Substitutions in a minibinder against ribonuclease P protein

The target was the ribonuclease P protein component from Actinomycetota.

Target sequence: MIGRLGTRGDFDALRRHGQRARSGPLQLQFLASVSTPRSTRVGYAIGRSVGNAVIRNRTRRRLRSIMTDLSSSESLLPCGDYLIRVQPAASQATFTELKDWTQTMLSDLKARS

Starting binder: MDRFDRYYDRYHDKYSEEAVRILRERGVTDEDEIEEIIVFALLGAAAEAEELESEDFDLEAALNA

Folding the sequences together gives this model.
Amino acid sequence: MIGRLGTRGDFDALRRHGQRARSGPLQLQFLASVSTPRSTRVGYAIGRSVGNAVIRNRTRRRLRSIMTDLSSSESLLPCGDYLIRVQPAASQATFTELKDWTQTMLSDLKARS
Amino acid sequence: MDRFDRYYDRYHDKYSEEAVRILRERGVTDEDEIEEIIVFALLGAAAEAEELESEDFDLEAALNA
């Protein structure tokens, strides 16, 4: 089950200590979970430059669906805190493009671990 | 769409242009750095707004983090 990042402290820790990856118009920051039980939490930062409220909400839902599907396996989505940041070019992205970019970023993070 | 997302979207719509101006006035010129500072400041503000059920928010202070 994927939770939500909920506190300023969580976001501060991600900014200071998180691993970073970028693919297409997406950026990812990740901080591995060291607590027991291990958990996965995801945040989505989609600014006004990506589109109107309808477009931003759809993009958020698609990214949430992608992350939820990946969360079925810790080998696909290691436990920890994730922040996905979305740049303007994503406004025209298909679901497949978002998925491919997300998987590329995750692969890059695993290659460094 | 949950309350956190509503706060974040509203704050980004309302404050992002002013935040850019403030950061540039402080000498921050790198566009990637500007974007990151704004995103994390507004995420933090949205989290506090949801937790406290209050929109008592100081943009300039949030950008100092």

All structures and binding effects described here were predicted by computation, and none was measured.

1. L43E/A62P, placed in the starting binder, was predicted to be very unfavorable to binding. No reliable pose emerged. L43, on the binder's second helix, had rested against target F11 and L83, where a charged side chain would probably be costly. A62 had no lasting target contact, but proline could have disrupted the third helix. The starting binder remained the working design.

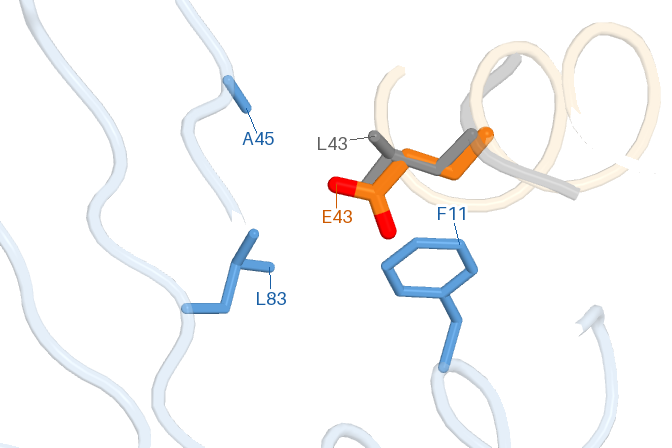
L43E overlaid on the earlier pose near target F11, A45 and L83, with the old side chain gray, the new one orange and target residues blue. Dashes in these pictures mark polar contacts in a single prediction; the text follows the consensus of the predictions, so the two can differ.

2. There was reason to expect that S16M/A41Q would leave binding about the same. Q41 hydrogen-bonded to target R8, which alanine had only grazed, while position 16 on the first helix lost its faint contact with target R48. The pose shifted without a clear benefit, and neither substitution was kept.

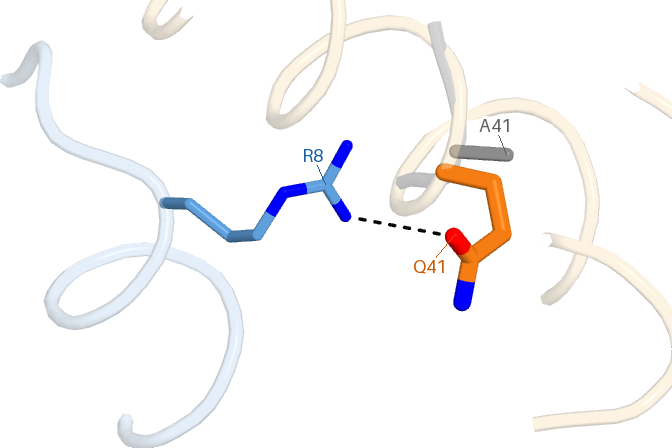
A41Q beside target R8.

3. Bearing D13E/E35Q, the binder was predicted to bind far less strongly and had no dependable pose. D13 had formed a salt bridge with target R56, and E35 with target R85. Lengthening one acid and neutralizing the other may have disturbed these pairings, though their effects could not be separated. Both were dropped.

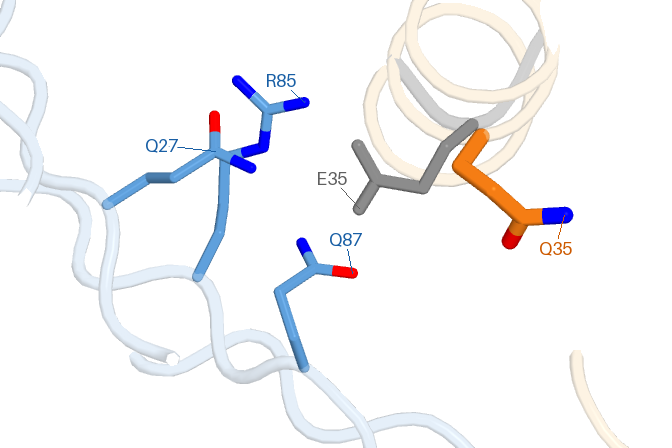
E35Q overlaid on the earlier pose near target Q27, R85 and Q87.

4. D13E/F40H appeared unfavorable to predicted binding and was discarded. E13 still bridged to target R56 and added a backbone hydrogen bond to R48. F40, on the second helix, had packed against target F11, R15, Q29 and L83. Histidine retained some packing and hydrogen-bonded to Q29 and the F11 backbone, but binder E36 lost its bridges to target R15 and R85. The smaller, more polar ring may have suited this partly greasy site less well.

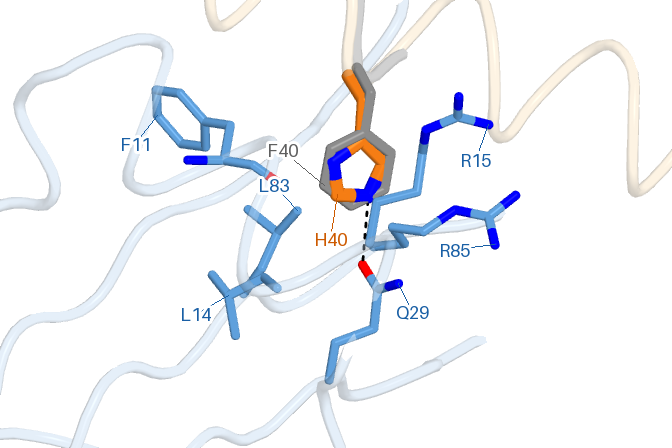
F40H among target F11, L14, R15, Q29, L83 and R85.

5. E17R/V39L/F40G/A41P was expected to make binding much weaker, and was rejected. No convincing pose was found. Binder E17 had paired with target R48, so arginine there risked repulsion. Glycine removed the ring at 40, and both glycine and proline tend to destabilize helices. V39 had only brushed target A45 and R85. Several causes were therefore plausible.

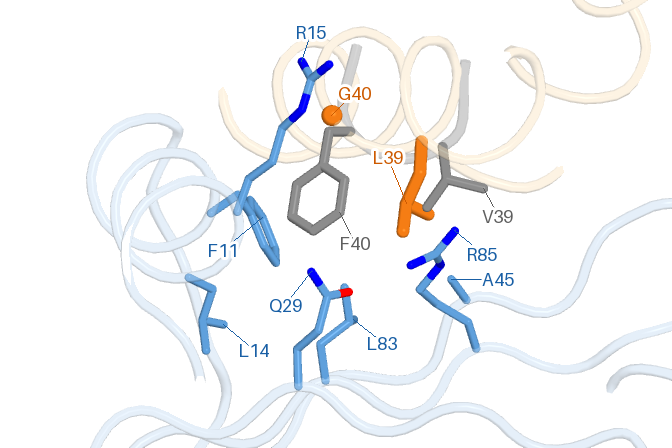
F40G and V39L overlaid on the earlier pose near target F11, R15, A45, L83 and R85.

6. With S16T/F40N/A41Q/A65V, the binder was predicted to bind far more weakly, so the working design stood. The pose was again uncertain. Binder S16, A41 and A65 had made only marginal contacts, and A41Q had been tolerated in variant 2. That made F40N the likeliest cause, since a small amide could hardly replace a ring against target F11 and L83.

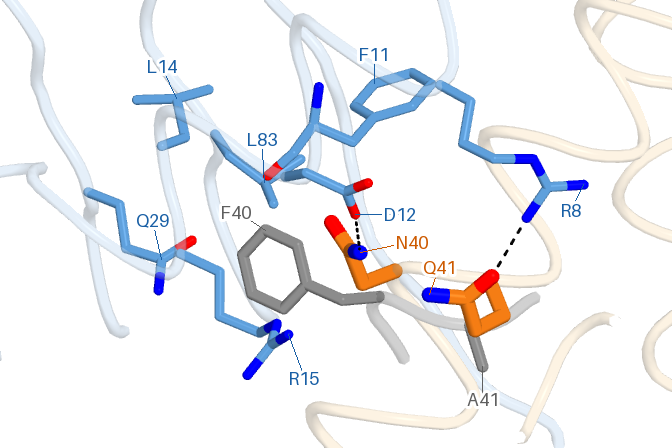
F40N and A41Q near target R8, F11, R15, Q29 and L83.

7. In the prediction, D2T/D5E/E36A/E50Q was unfavorable to binding, and it was set aside. E5 preserved the salt bridges to target R60 and R64. However, binder positions 2 and 50 both lost their bridges to target R4, and A36 gave up those to R15, R20 and R85. Removing the acid from that arginine cluster was a plausible cost, though it was not tested alone.

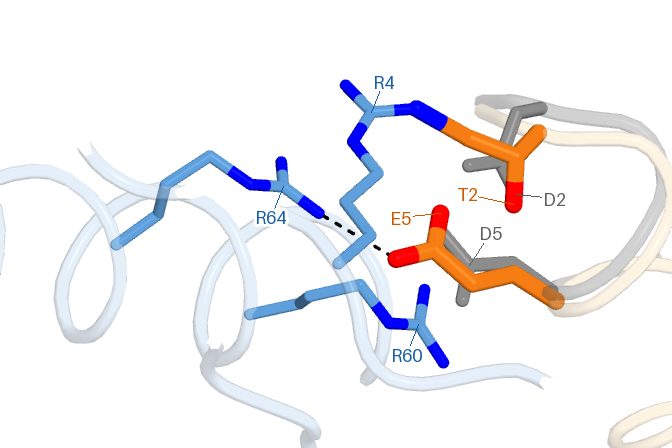
D5E and D2T near target R4, R60 and R64.

8. M1S/D5F/D13M/V39I gave reason to expect weaker binding and was not kept. On the first helix, F5 still packed against target R60 but could not bridge to R60 or R64, and M13 exchanged the R56 bridge for packing on R48. Binder H12 lost its hydrogen bond to the target R48 backbone, and S1 lost touch with the target. Closer packing by I39 on target A45 and R85 apparently did not compensate.

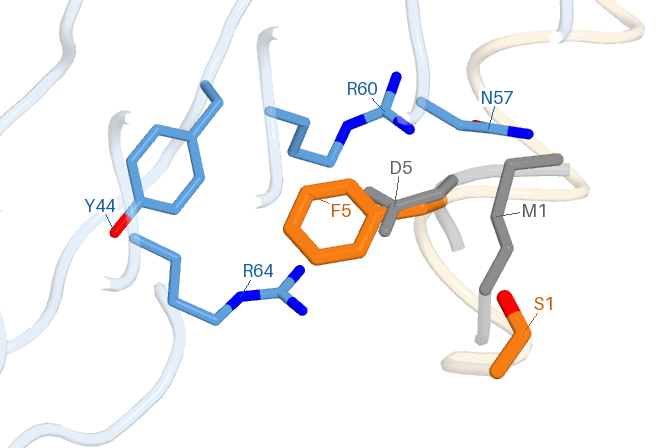
D5F and M1S near target Y44, N57, R60 and R64.

9. Carrying I37L/A65L, the binder was predicted to bind with essentially unchanged strength. L37 skimmed target R15 as isoleucine had. The terminal L65 packed against R15 and hydrogen-bonded to it through its own backbone, but binder E36 lost its bridge to that arginine. The changes may have cancelled out, and the working design stayed as it was.

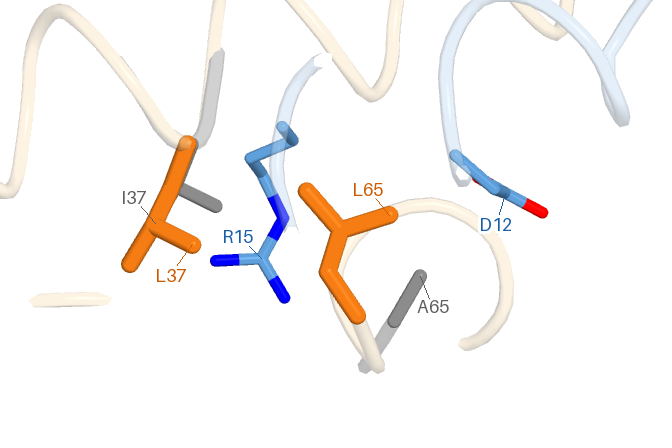
A65L and I37L near target D12 and R15.

10. D5L/A45S, introduced into the working design, was computed to be unfavorable to binding and was dropped. Binder S45 grazed target R8 as alanine had. L5 packed against target R60 without bridging to R60 or R64, and binder H12 and E17 lost their polar contacts with target R48. As in variant 8, hydrophobic contact seemed a poor replacement for charge at position 5.

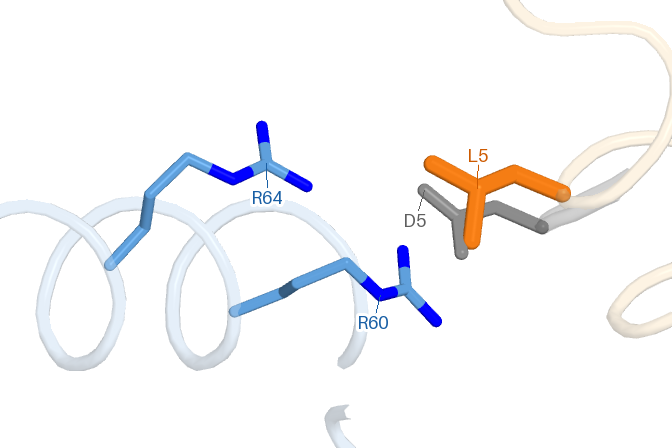
D5L beside target R60 and R64.

11. H12N/E36D/V39S/F40Y was expected to make binding stronger, and it became the working design. Y40 kept the aromatic packing and added a hydrogen bond to target Q29. The shorter D36 also bonded to Q29 and bridged to target R20 and R85, while S39 remained marginal. N12 hydrogen-bonded to the target I46 backbone instead of R48, and binder Y8 engaged I46 too. Binder D32 gained a bond to target Q27, although E35 lost its R85 bridge. The richer hydrogen bonding may explain the gain, but no single substitution could claim it.

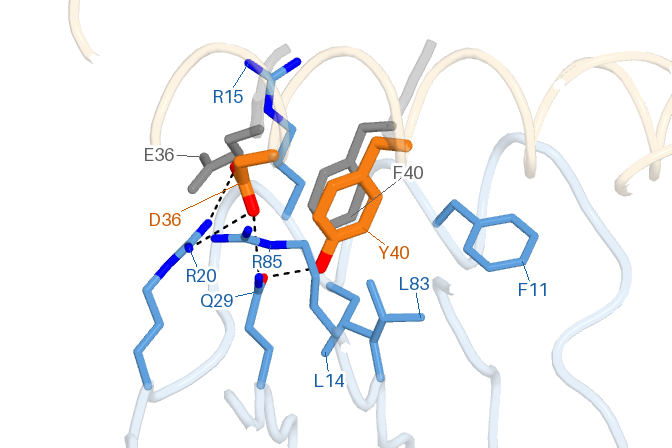
F40Y and E36D among target F11, R15, R20, Q29, L83 and R85.

12. Bearing A47V/E51R, the binder was predicted to bind more strongly, and both substitutions were carried forward. Late in the second helix, A47 had packed only against target T7, whereas valine reached G6, T7 and F11. R51 just brushed target G6, where glutamate had made no steady contact. Better filling by valine was a reasonable explanation, although binder F4 lost contact with target F11, and binder L43 with target L83.

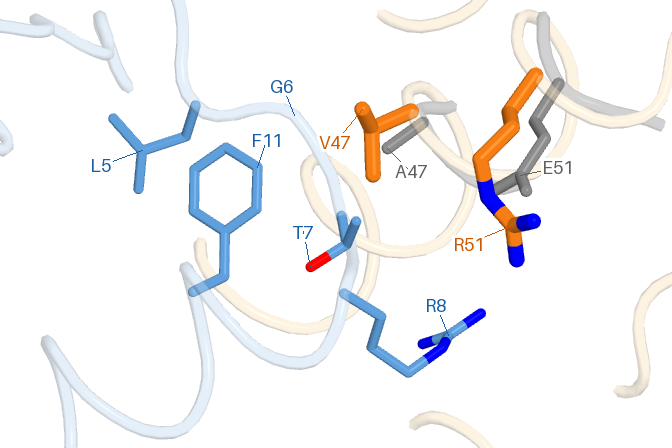
A47V and E51R near target G6, T7, R8 and F11.

13. It seemed from the prediction that F4N/A45L was unfavorable to binding, so it was not adopted. N4 still lay against target R4, and L45 packed more closely on target R8. Binder L43 regained target L83, while binder S16 lost its packing on target R48. These contacts did not clearly explain the decline, though asparagine offers an arginine less surface than an aromatic ring does.

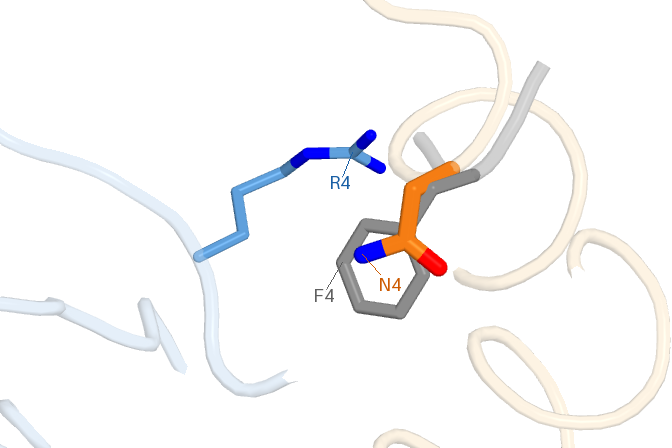
F4N beside target R4.

14. There was reason to expect stronger binding from D2N/E50I, which became the working design. Both binder acids had formed salt bridges with target R4. Afterwards, N2 only grazed target R64 and I50 only grazed R4. The contacts did not account for the improvement, but it showed that these bridges were dispensable in the model.

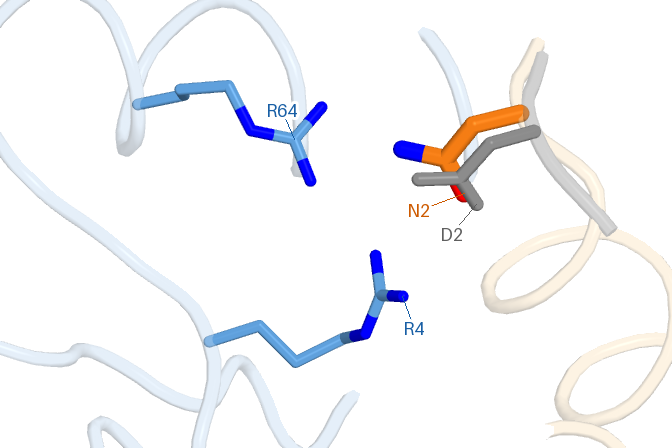
D2N near target R4 and R64.

15. With N12F/I37D, the binder was predicted to bind much less strongly, and the pair was rejected. D37 gained a salt bridge with target R15. F12 packed against target A45 and G47 but lost the hydrogen bond to the I46 backbone, and binder Y8 also lost its bond and packing there. The bulky ring may have broken up this backbone recognition, although aspartate could also have destabilized the second helix.

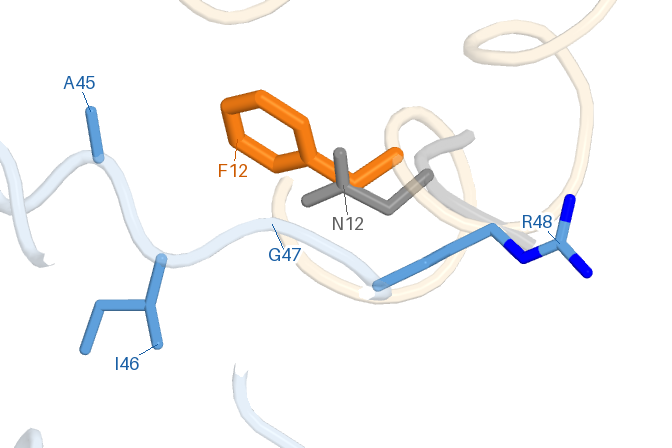
N12F beside target A45, I46, G47 and R48.

16. D36E/S39V/Y40F/V47A, which restored four starting residues, was predicted to be unfavorable to binding and was not kept. E36 still bridged to target R15, R20 and R85, but positions 36 and 40 both lost their hydrogen bonds to target Q29. A47 again packed only on target T7, V39 stayed marginal, and binder R24 came close to the like-charged target R48. This supported the earlier choices as a group.

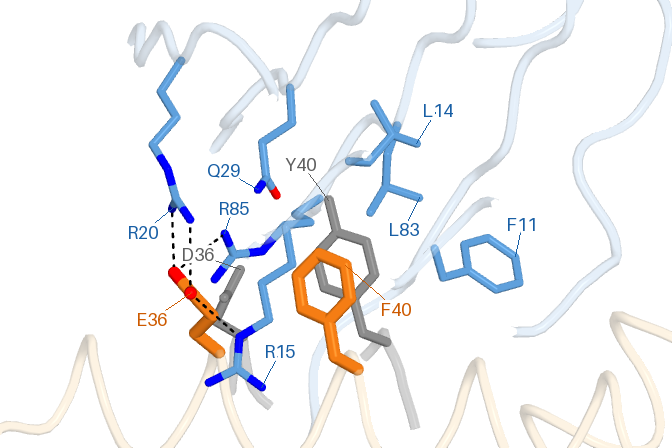
Y40F and D36E among target F11, R15, R20, Q29, L83 and R85.

The best design was variant 14, carrying D2N/H12N/E36D/V39S/F40Y/A47V/E50I/E51R. It had a confidently modelled interface and was predicted to bind far better than the starting binder.

Final binder: MNRFDRYYDRYNDKYSEEAVRILRERGVTDEDEIEDIISYALLGAAVEAIRLESEDFDLEAALNA

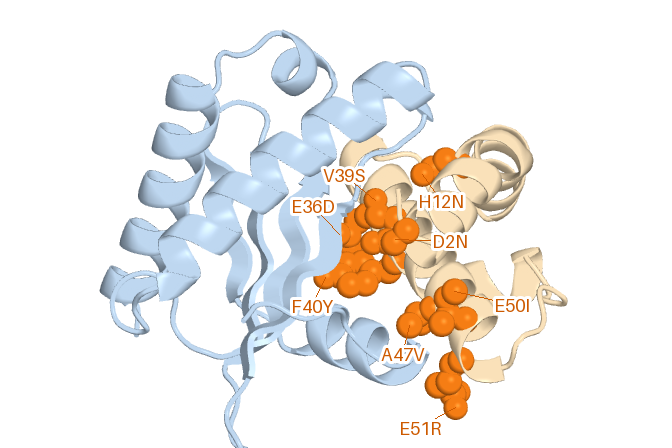
The final complex, with the target pale blue, the binder pale orange and side chains that differ from the start as orange spheres.

Since substitutions always came in groups, preferences at single positions remained inferences. The predictions favored acids facing the target's arginines: binder D5 against R60 and R64, D9 and D13 near R56, D32 against R22 and R85, and D36 against R15, R20 and R85. Around target F11 they favored hydrophobic L43 and V47 and an aromatic residue at 40, with tyrosine also bonding to target Q29. Binder Y8 and the small, polar N12 suited the target backbone at I46.

The predictions argued against hydrophobic residues at binder position 5, a bulky hydrophobic ring at 12, removing the acid at 36, small residues or histidine at 40, charge at 43, and proline within the helices. The salt bridges to target R4 appeared optional, and extra contacts from binder positions 41 and 65 came with no net predicted gain.